Editing a minibinder against a Pedobacter YceI-like protein

The target was a lipid/polyisoprenoid-binding YceI-like domain-containing protein from Pedobacter sp. KBW06. The site was a largely helical surface where nonpolar side chains lay among charged and polar ones.

The target sequence, which may be one domain of the protein: MSMTKSNCYSGNFLHSTGILMYAAIAIGCNQSNNTSQPPPALTSKNLYVVYDSVKVHWTAFKTTSKIAVKGTFTNIELKGIKDGQSLKQVLNGSFFTISVSNIFSNNEIRDLRLKTIFFGAMKNPEVISGTLHYKNDIPYLYLKINGIAKEVPLETSFKNNRLKLKASIQLLDFNAVKALAALNAVCFEQHKGADGISKIWDEVEVVGTVLFSDKRQIHN

The starting design, a minibinder of 68 residues: MFSEKEAMARILAKAENKESARKAVLEEMKSMSKSDKEIFKKYLEKLLKKNKSEATSMVLEMMIKLLS

The predicted pose of the binder on its target:
């Protein structure tokens, strides 16, 4: 299961988080311009989302020894991004959608199991969505899976104009018992460890990254 | 009563790649009536229409071809 070489799509920028995609999306472009006039003596810089940089990586776990299974979602749609000079100004109220058909784990049979068995046992099985909002300058993610929206805590960092957001998702908080059971039944042998016990964890670790620029981006 | 979702689950439980998926479909077909095959084929066609991944589409197309 070599994950690198076979799926270097258009830049191979694979990070995960529907959560972070919250952080980053949908433009109404309005501030213009970064171009035709000499800049004034500046006191601050706008932050603009680089849409093609948006990456979402997920990590799920199997067996009693908690072996990682990693993947992404390709193509994340973002809306409600604003002009601003801070992450809060740009990202507050933004939202994302991910088509479940975009799940990628570098294994076409696993991807088909995830699409048809795991997500297929859920309400609204074709879409993951959510919104980012700030309360007292702290970002929160409302993530919607299985027809249920929940606030998810975020860990954030911003370095070199790259936002990195991390979350731990507990699928049982989204009433995903049926979906987890269906997947584990289909993957019963693949989820066995050395002790012979077949297990899937409800924890999913999610990491997303977004690059920001001081130049307006063309999108929508 | 034939369930296309249960048939898919049995197939995907046995499959680890495109070739083992082919074998699993052929085995599953041994217990399908002509009507069962038509129901399963329509189910696969619906999945194919919604699918965005080329690699997964190739697996679904292979399955549909076996039922044709």
């Amino acid at each position: 299961m070599s994950m690198t070489k076979s799926n270097c799509y258009s830049g191979n920028f694979l990070h995960s988080t529907g959560i972070l995609m919250y952080a980053a999306i949908a433009i109404g472009c309005n501030q213009s311009n970064n171009t035709s006039q000499p800049p004034p003596a500046l006191t601050s810089k706008n932050l603009y989302v680089v849409y093609d940089s948006v990456k979402v990586h997920w990590t799920a776990f199997k067996t009693t020894s908690k072996i990682a299974v990693k993947g992404t979602f390709t193509n994340i749609e973002l809306k409600g991004i604003k002009d601003g000079q801070s992450l809060k100004q740009v990202l507050n109220g933004s939202f994302f959608t991910i088509s479940v058909s975009n799940i990628f784990s570098n294994n076409e049979i696993r991807d088909l199991r995830l699409k048809t068995i795991f997500f297929g046992a859920m309400k609204n099985p074709e879409v993951i969505s959510g919104t980012l909002h700030y309360k007292n300058d702290i970002p929160y993610l409302y993530l919607k899976i299985n027809g249920i929206a929940k606030e998810v805590p975020l860990e954030t960092s911003f370095k070199n104009n790259r936002l990195k957001l991390k979350a731990s998702i507990q699928l049982l908080d989204f009433n995903a018992v049926k979906a987890l059971a269906a997947l584990n039944a289909v993957c019963f042998e693949q989820h066995k460890g050395a002790d012979g016990i077949s297990k899937i964890w409800d924890e999913v670790e999610v990491v997303g990254t977004v690059l920001f620029s001081d130049k307006r981006q063309i999108h929508n | 009563m034939f369930s296309e979702k249960e048939a898919m689950a049995r197939i995907l439980a046995k499959a680890e790649n495109k070739e083992s998926a082919r074998k699993a479909v052929l085995e599953e077909m041994k217990s399908m009536s002509k009507s069962d095959k038509e129901i399963f084929k329509k189910y696969l066609e619906k999945l194919l229409k919604k699918n965005k991944s080329e690699a997964t589409s190739m697996v679904l197309e292979m399955m549909i071809k076996l039922l044709s």

All structures and binding outcomes described here were computed rather than measured.

In the starting model, the binder's first helix and the following loop met target I109, R113 and V186. Its third helix and the next loop reached target S101, K115, T116 and E126, while its fourth helix lay against target E108, I109 and L112. Each trial was made from the current lead, the best design up to that point, and compared with it.

Trial 1 made the edit L12Y in the first helix. Binder L12 rested against target L112 and R113, and its backbone formed a hydrogen bond with R113. The predicted effect on binding was unfavorable, and the starting design remained the current lead. The variant could not be placed reliably on the target, so its contacts were unknown. Tyrosine is larger and stiffer than leucine, and its ring may not have fitted the space.

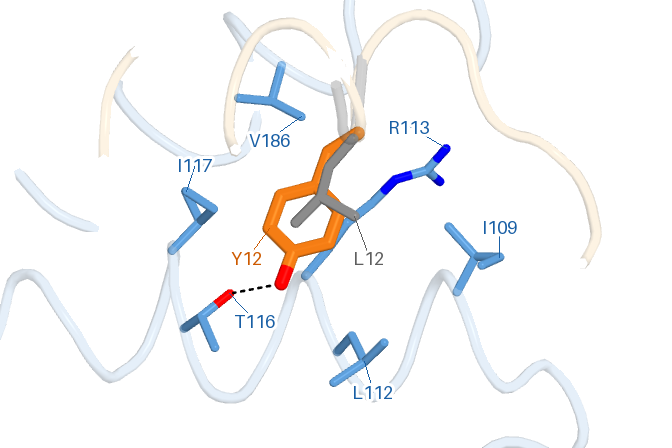
Binder L12Y with target I109, L112, R113, T116, I117 and V186, showing the old side chain in gray, the new one in orange and target residues in blue. Throughout, dashed lines are the polar contacts of just the one model drawn; the text goes by what most predictions agree on, which may be fewer bonds.

Trial 2 tested A13V, one position along, where the alanine touched target V186. The variant ranked alongside the current lead in predicted binding and was not kept. Valine touched the same target residue, which suggested that there was room for its extra methyl groups but little to gain from them.

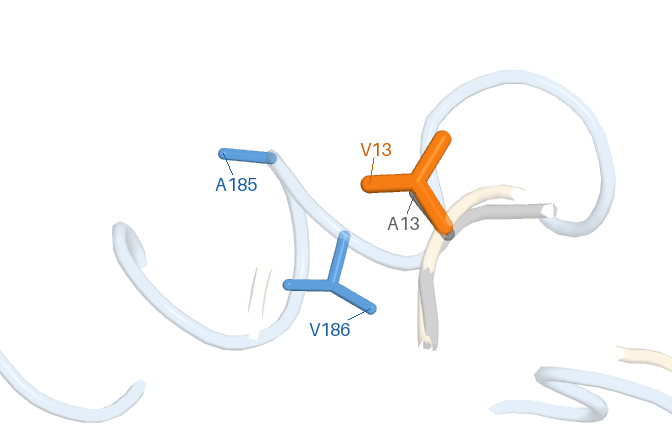
Binder A13V beside target A185 and V186.

Trial 3 introduced E16D in the loop after the first helix, where the glutamate only grazed target I109 and Q190. Engagement with the target was predicted to be about the same, and E16 stayed. The shorter aspartate formed a salt bridge with target R113 and a hydrogen bond with target Q190. Polar groups must shed water to pair with each other, and that cost may have offset the new bonds.

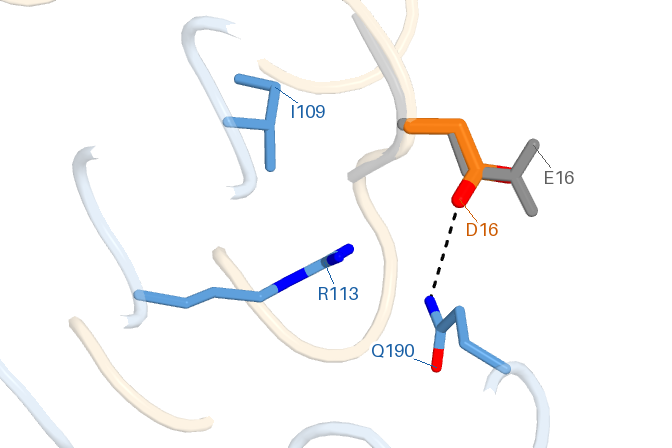
Binder E16D with target I109, R113 and Q190.

Trial 4 made the edit L12A, shortening the leucine that lay against target L112 and R113. The result was much poorer predicted binding, and the edit was dropped. No dependable bound arrangement emerged. Alanine is nonpolar and suits a helix, so the likely problem was the loss of the side-chain surface with which leucine had covered the target.

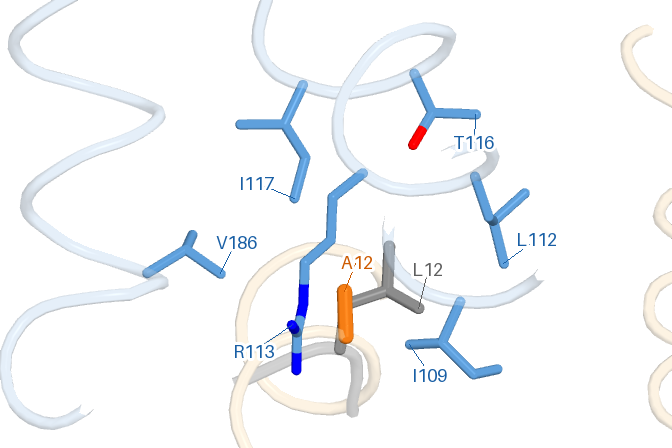
Binder L12A among target residues including L112, R113 and I117.

Trial 5 tested A15L. This loop alanine touched target I109, and its backbone made a hydrogen bond with target R113. The variant was expected to bind worse and was set aside. Its position on the target was uncertain. A larger side chain may have crowded a spot where the binder's backbone had to come close.

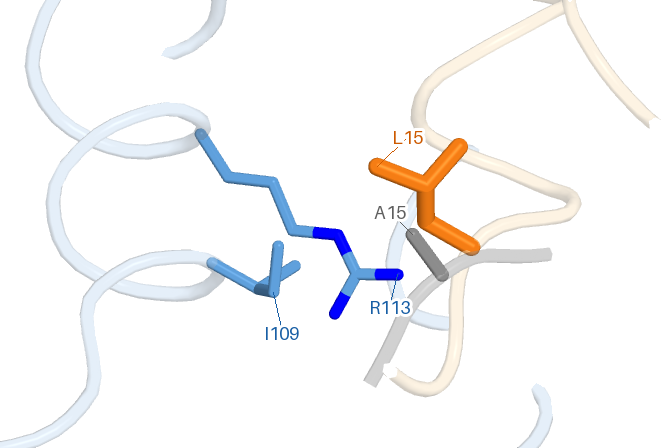
Binder A15L with target I109 and R113.

Trial 6 moved to the fourth helix with A55V, at an alanine in faint contact with target E108. The computed effect on binding was unfavorable, so the current lead stood. The model gave no trustworthy placement from which to read contacts. Valine branches close to the backbone, and its bulk could have strained the helix or hindered its approach to the target.

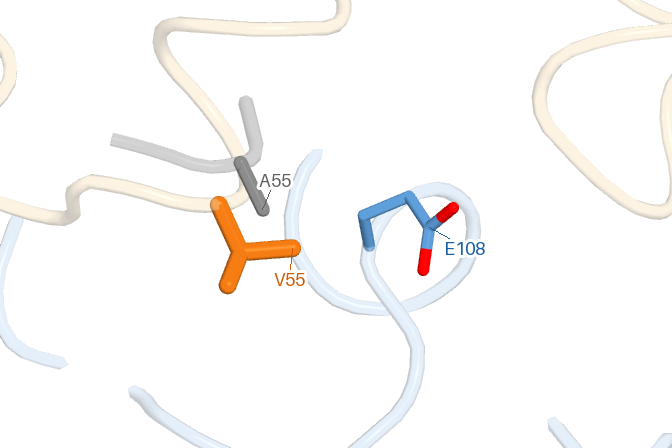
Binder A55V beside target E108.

Trial 7 tested A15I, at the alanine that met target I109 and hydrogen-bonded through its backbone to target R113. The variant ranked below the current lead in predicted binding and was discarded. Isoleucine retained both interactions, so the contacts did not explain the loss. Taken with A15L, the result suggested that this loop position preferred a small side chain.

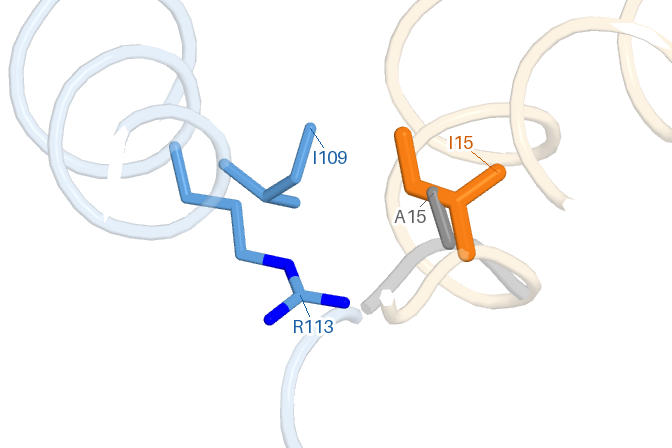
Binder A15I with target I109 and R113.

Trial 8 introduced L12Q, placing a polar amide where leucine met target L112 and R113. Modelled engagement was severely impaired, and L12 stayed. The variant had no reliable position on the target. Glutamine is fairly close to leucine in size but is a poor partner for nonpolar surface. Together, the tyrosine, alanine and glutamine variants implied that both the shape and the hydrophobic character of leucine mattered.

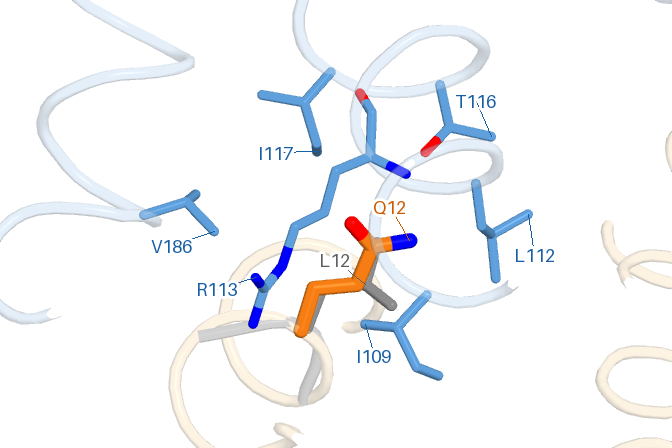
Binder L12Q among target residues including L112, R113 and I117.

Trial 9 made the edit A55G, removing the methyl group of the alanine that brushed target E108. Predicted binding improved, and this variant became the current lead. Glycine also only brushed E108, so no new contact accounted for the gain. Glycine usually destabilizes a helix, yet here it outranked alanine, which outranked valine. Less bulk or more backbone freedom may have let the fourth helix settle more comfortably on the target.

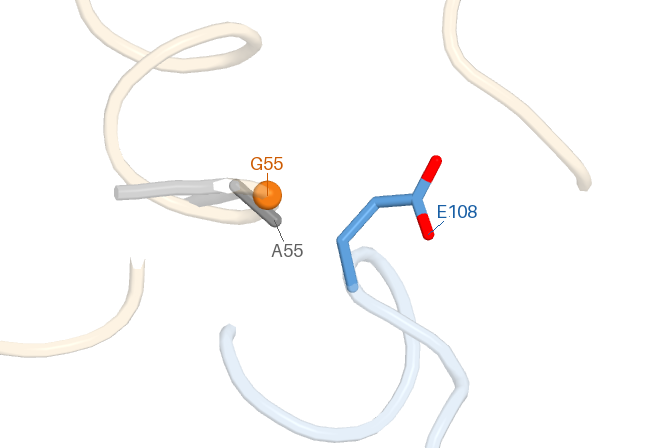
Binder A55G beside target E108.

Trial 10 added T56A to the design carrying A55G. Binder T56, also in the fourth helix, lay against target L112. The variant was predicted to bind worse and was not kept. Alanine still touched L112 and also met target E108, so the contacts alone gave no explanation. Threonine's hydroxyl and methyl groups may have been a better match for this mix of charged and nonpolar neighbors.

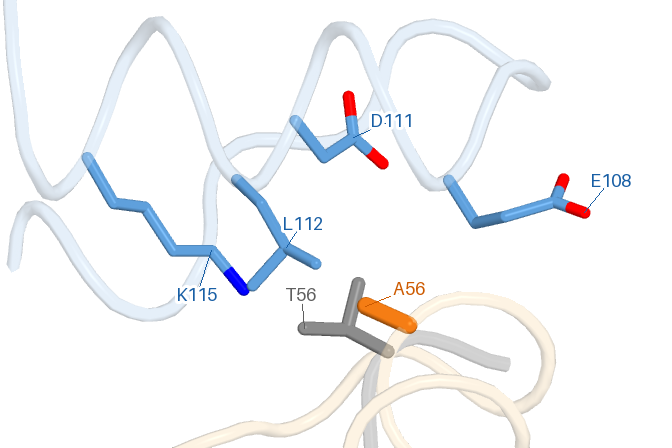
Binder T56A with target E108, D111, L112 and K115.

Trial 11 tested L47S in the third helix, where the leucine rested on target T116. The modelled effect on binding was unfavorable, and leucine was retained. Serine made no consistent contact with the target. Being short and polar, it probably could not replace the nonpolar surface that leucine offered to T116.

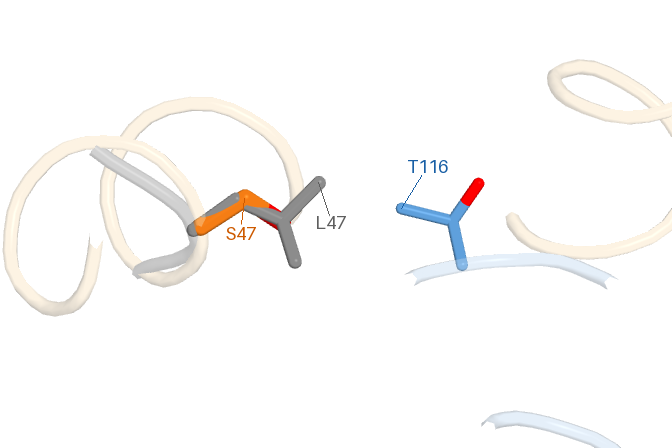
Binder L47S beside target T116.

Trial 12 introduced A21I in the second helix, at an alanine that only just reached target I109. The variant ranked far below the current lead in predicted binding and was dropped. Isoleucine packed against I109, and binder L12 gained contact with target I117, but binder A15 and V59 both lost their contact with I109. The larger side chain appeared to have won its place by displacing existing packing, which showed why an edit's neighbors are worth checking.

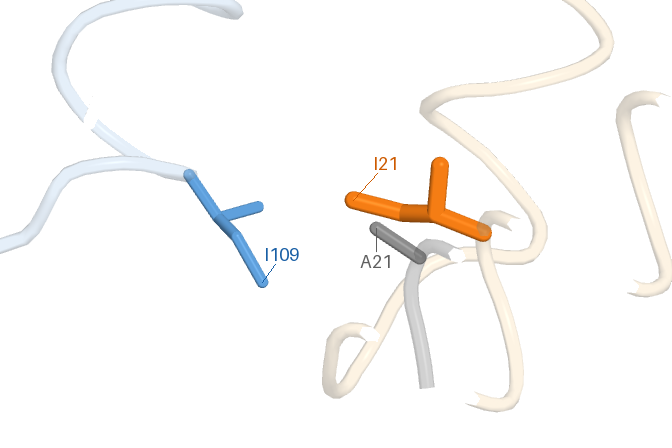
Binder A21I beside target I109.

Trial 13 combined A9D+L60V. Binder A9, in the first helix, lightly touched target I117 and V186, while binder L60, in the fourth, lay against target L112. Predicted engagement was greatly impaired, and neither edit was kept. Aspartate packed against I117, as binder L12 now did too, and valine still reached L112. A charge against a nonpolar side chain could have been costly, as could thinner packing from valine, but the trial did not separate the two.

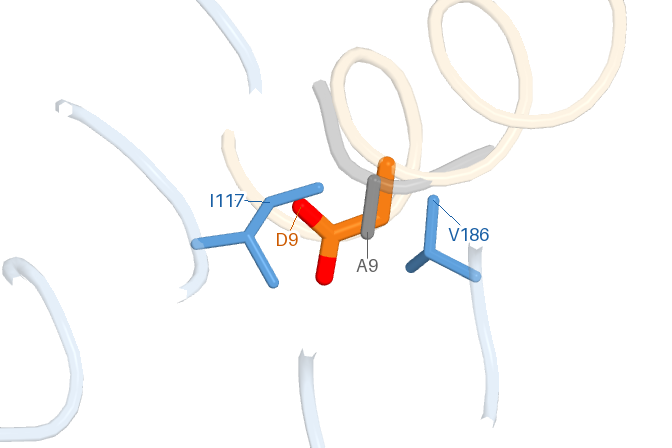
Binder A9D with target I117 and V186.

Trial 14 tested A9I alone, at the same alanine on the fringe of target I117 and V186. The outcome was poorer computed binding, so A9 stayed. Isoleucine packed against both residues, and binder L12 again gained I117, so added contacts were no guide to the result. Both replacements tried here were larger than alanine, and crowding may have shifted the first helix unfavorably.

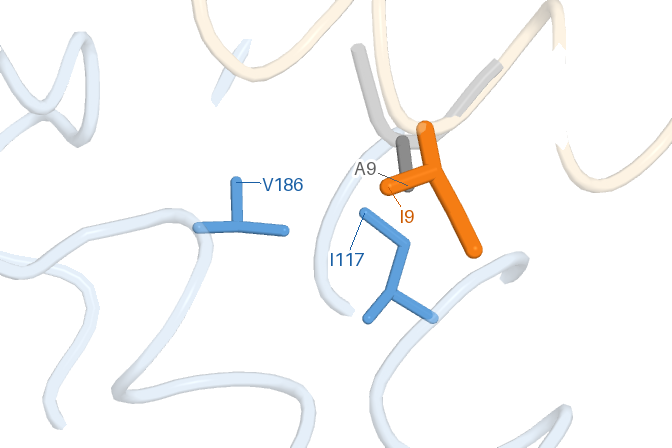
Binder A9I with target I117 and V186.

Trial 15 made the edit K50V in the third helix. In the current lead, this lysine lay against target E126 and formed a salt bridge with it, while its backbone hydrogen-bonded to target S101. The variant was predicted to bind better, making A55G+K50V the current lead. Valine gave up E126, kept the backbone bond and packed against S101. Elsewhere, binder E16 gained a hydrogen bond to target Q190. A salt bridge made by a flexible lysine can be worth little, and compact packing beside the backbone bond may have been worth more.

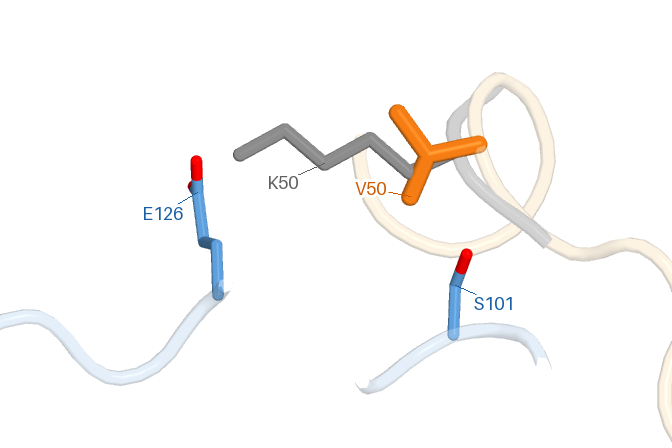
Binder K50V with target S101 and E126.

Trial 16 introduced K5P in the first helix, where the lysine made only glancing contact with target G120. The predicted effect on binding was strongly unfavorable, and the edit was discarded. The variant could not be positioned with confidence. Proline lacks the amide hydrogen used in helical hydrogen bonds and restricts the backbone, so it may have distorted the helix that presented binder L12.

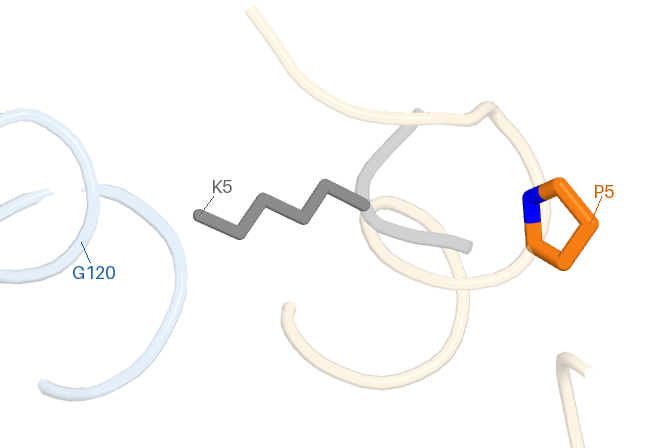
Binder K5P near target G120, with the variant laid onto the earlier design's pose.

Trial 17 combined two loop edits, N17D+N51D. Binder N17 grazed target I109, and binder N51 formed a hydrogen bond with target K115. The variant ranked above the current lead in predicted binding and replaced it. D17 still only grazed I109, whereas D51 formed a salt bridge with K115. New packing appeared between binder L12 and target I117, binder K52 and target S101, and binder T56 and target E108, while binder E16 lost its hydrogen bond to target Q190. Adding a complementary charge beside K115 with little change in shape was a plausible source of the gain, but neither edit was tested alone.

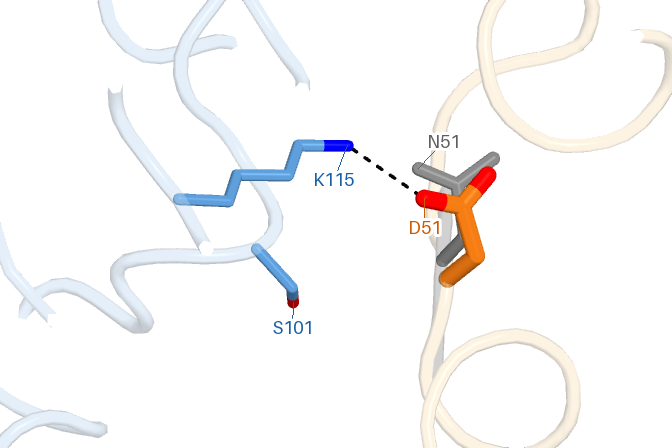
Binder N51D with target S101 and K115.

The best design overall carried N17D+K50V+N51D+A55G. It ranked far above the starting design in predicted binding, and its interface was modelled with confidence.

The final sequence: MFSEKEAMARILAKAEDKESARKAVLEEMKSMSKSDKEIFKKYLEKLLKVDKSEGTSMVLEMMIKLLS

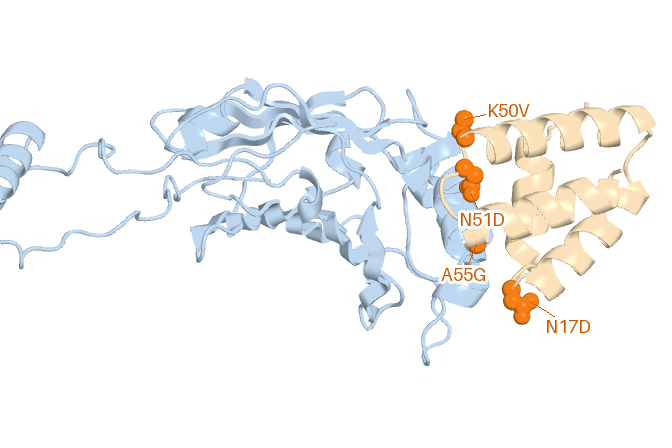
The whole final complex, with the target in pale blue, the binder in pale orange and the side chains that differ from the start as orange spheres.

Against this target, the predictions favored a binder that covered target I109, L112 and I117 with nonpolar side chains of fitting size. Leucine at binder position 12 was central, outranking aromatic, small and polar replacements. Its backbone and that of a small alanine at position 15 both hydrogen-bonded to target R113. Leucine was preferred to serine at position 47, against target T116, and threonine to alanine at position 56, where in the final model it met target E108, D111 and L112 and hydrogen-bonded to target K115. Binder V59 and L60 added packing on target L112, though neither was tested alone, and position 13 accepted alanine or valine against target V186.

Around that core, the predictions favored glycine at binder position 55, valine at position 50 beside target S101, and the pair of aspartates at positions 17 and 51, the latter facing target K115. They disfavored extra bulk at binder positions 9, 15, 21 and 55, proline at position 5, and the combination A9D+L60V. A larger side chain that created new contacts was generally a poorer choice than a small one that left the existing fit undisturbed.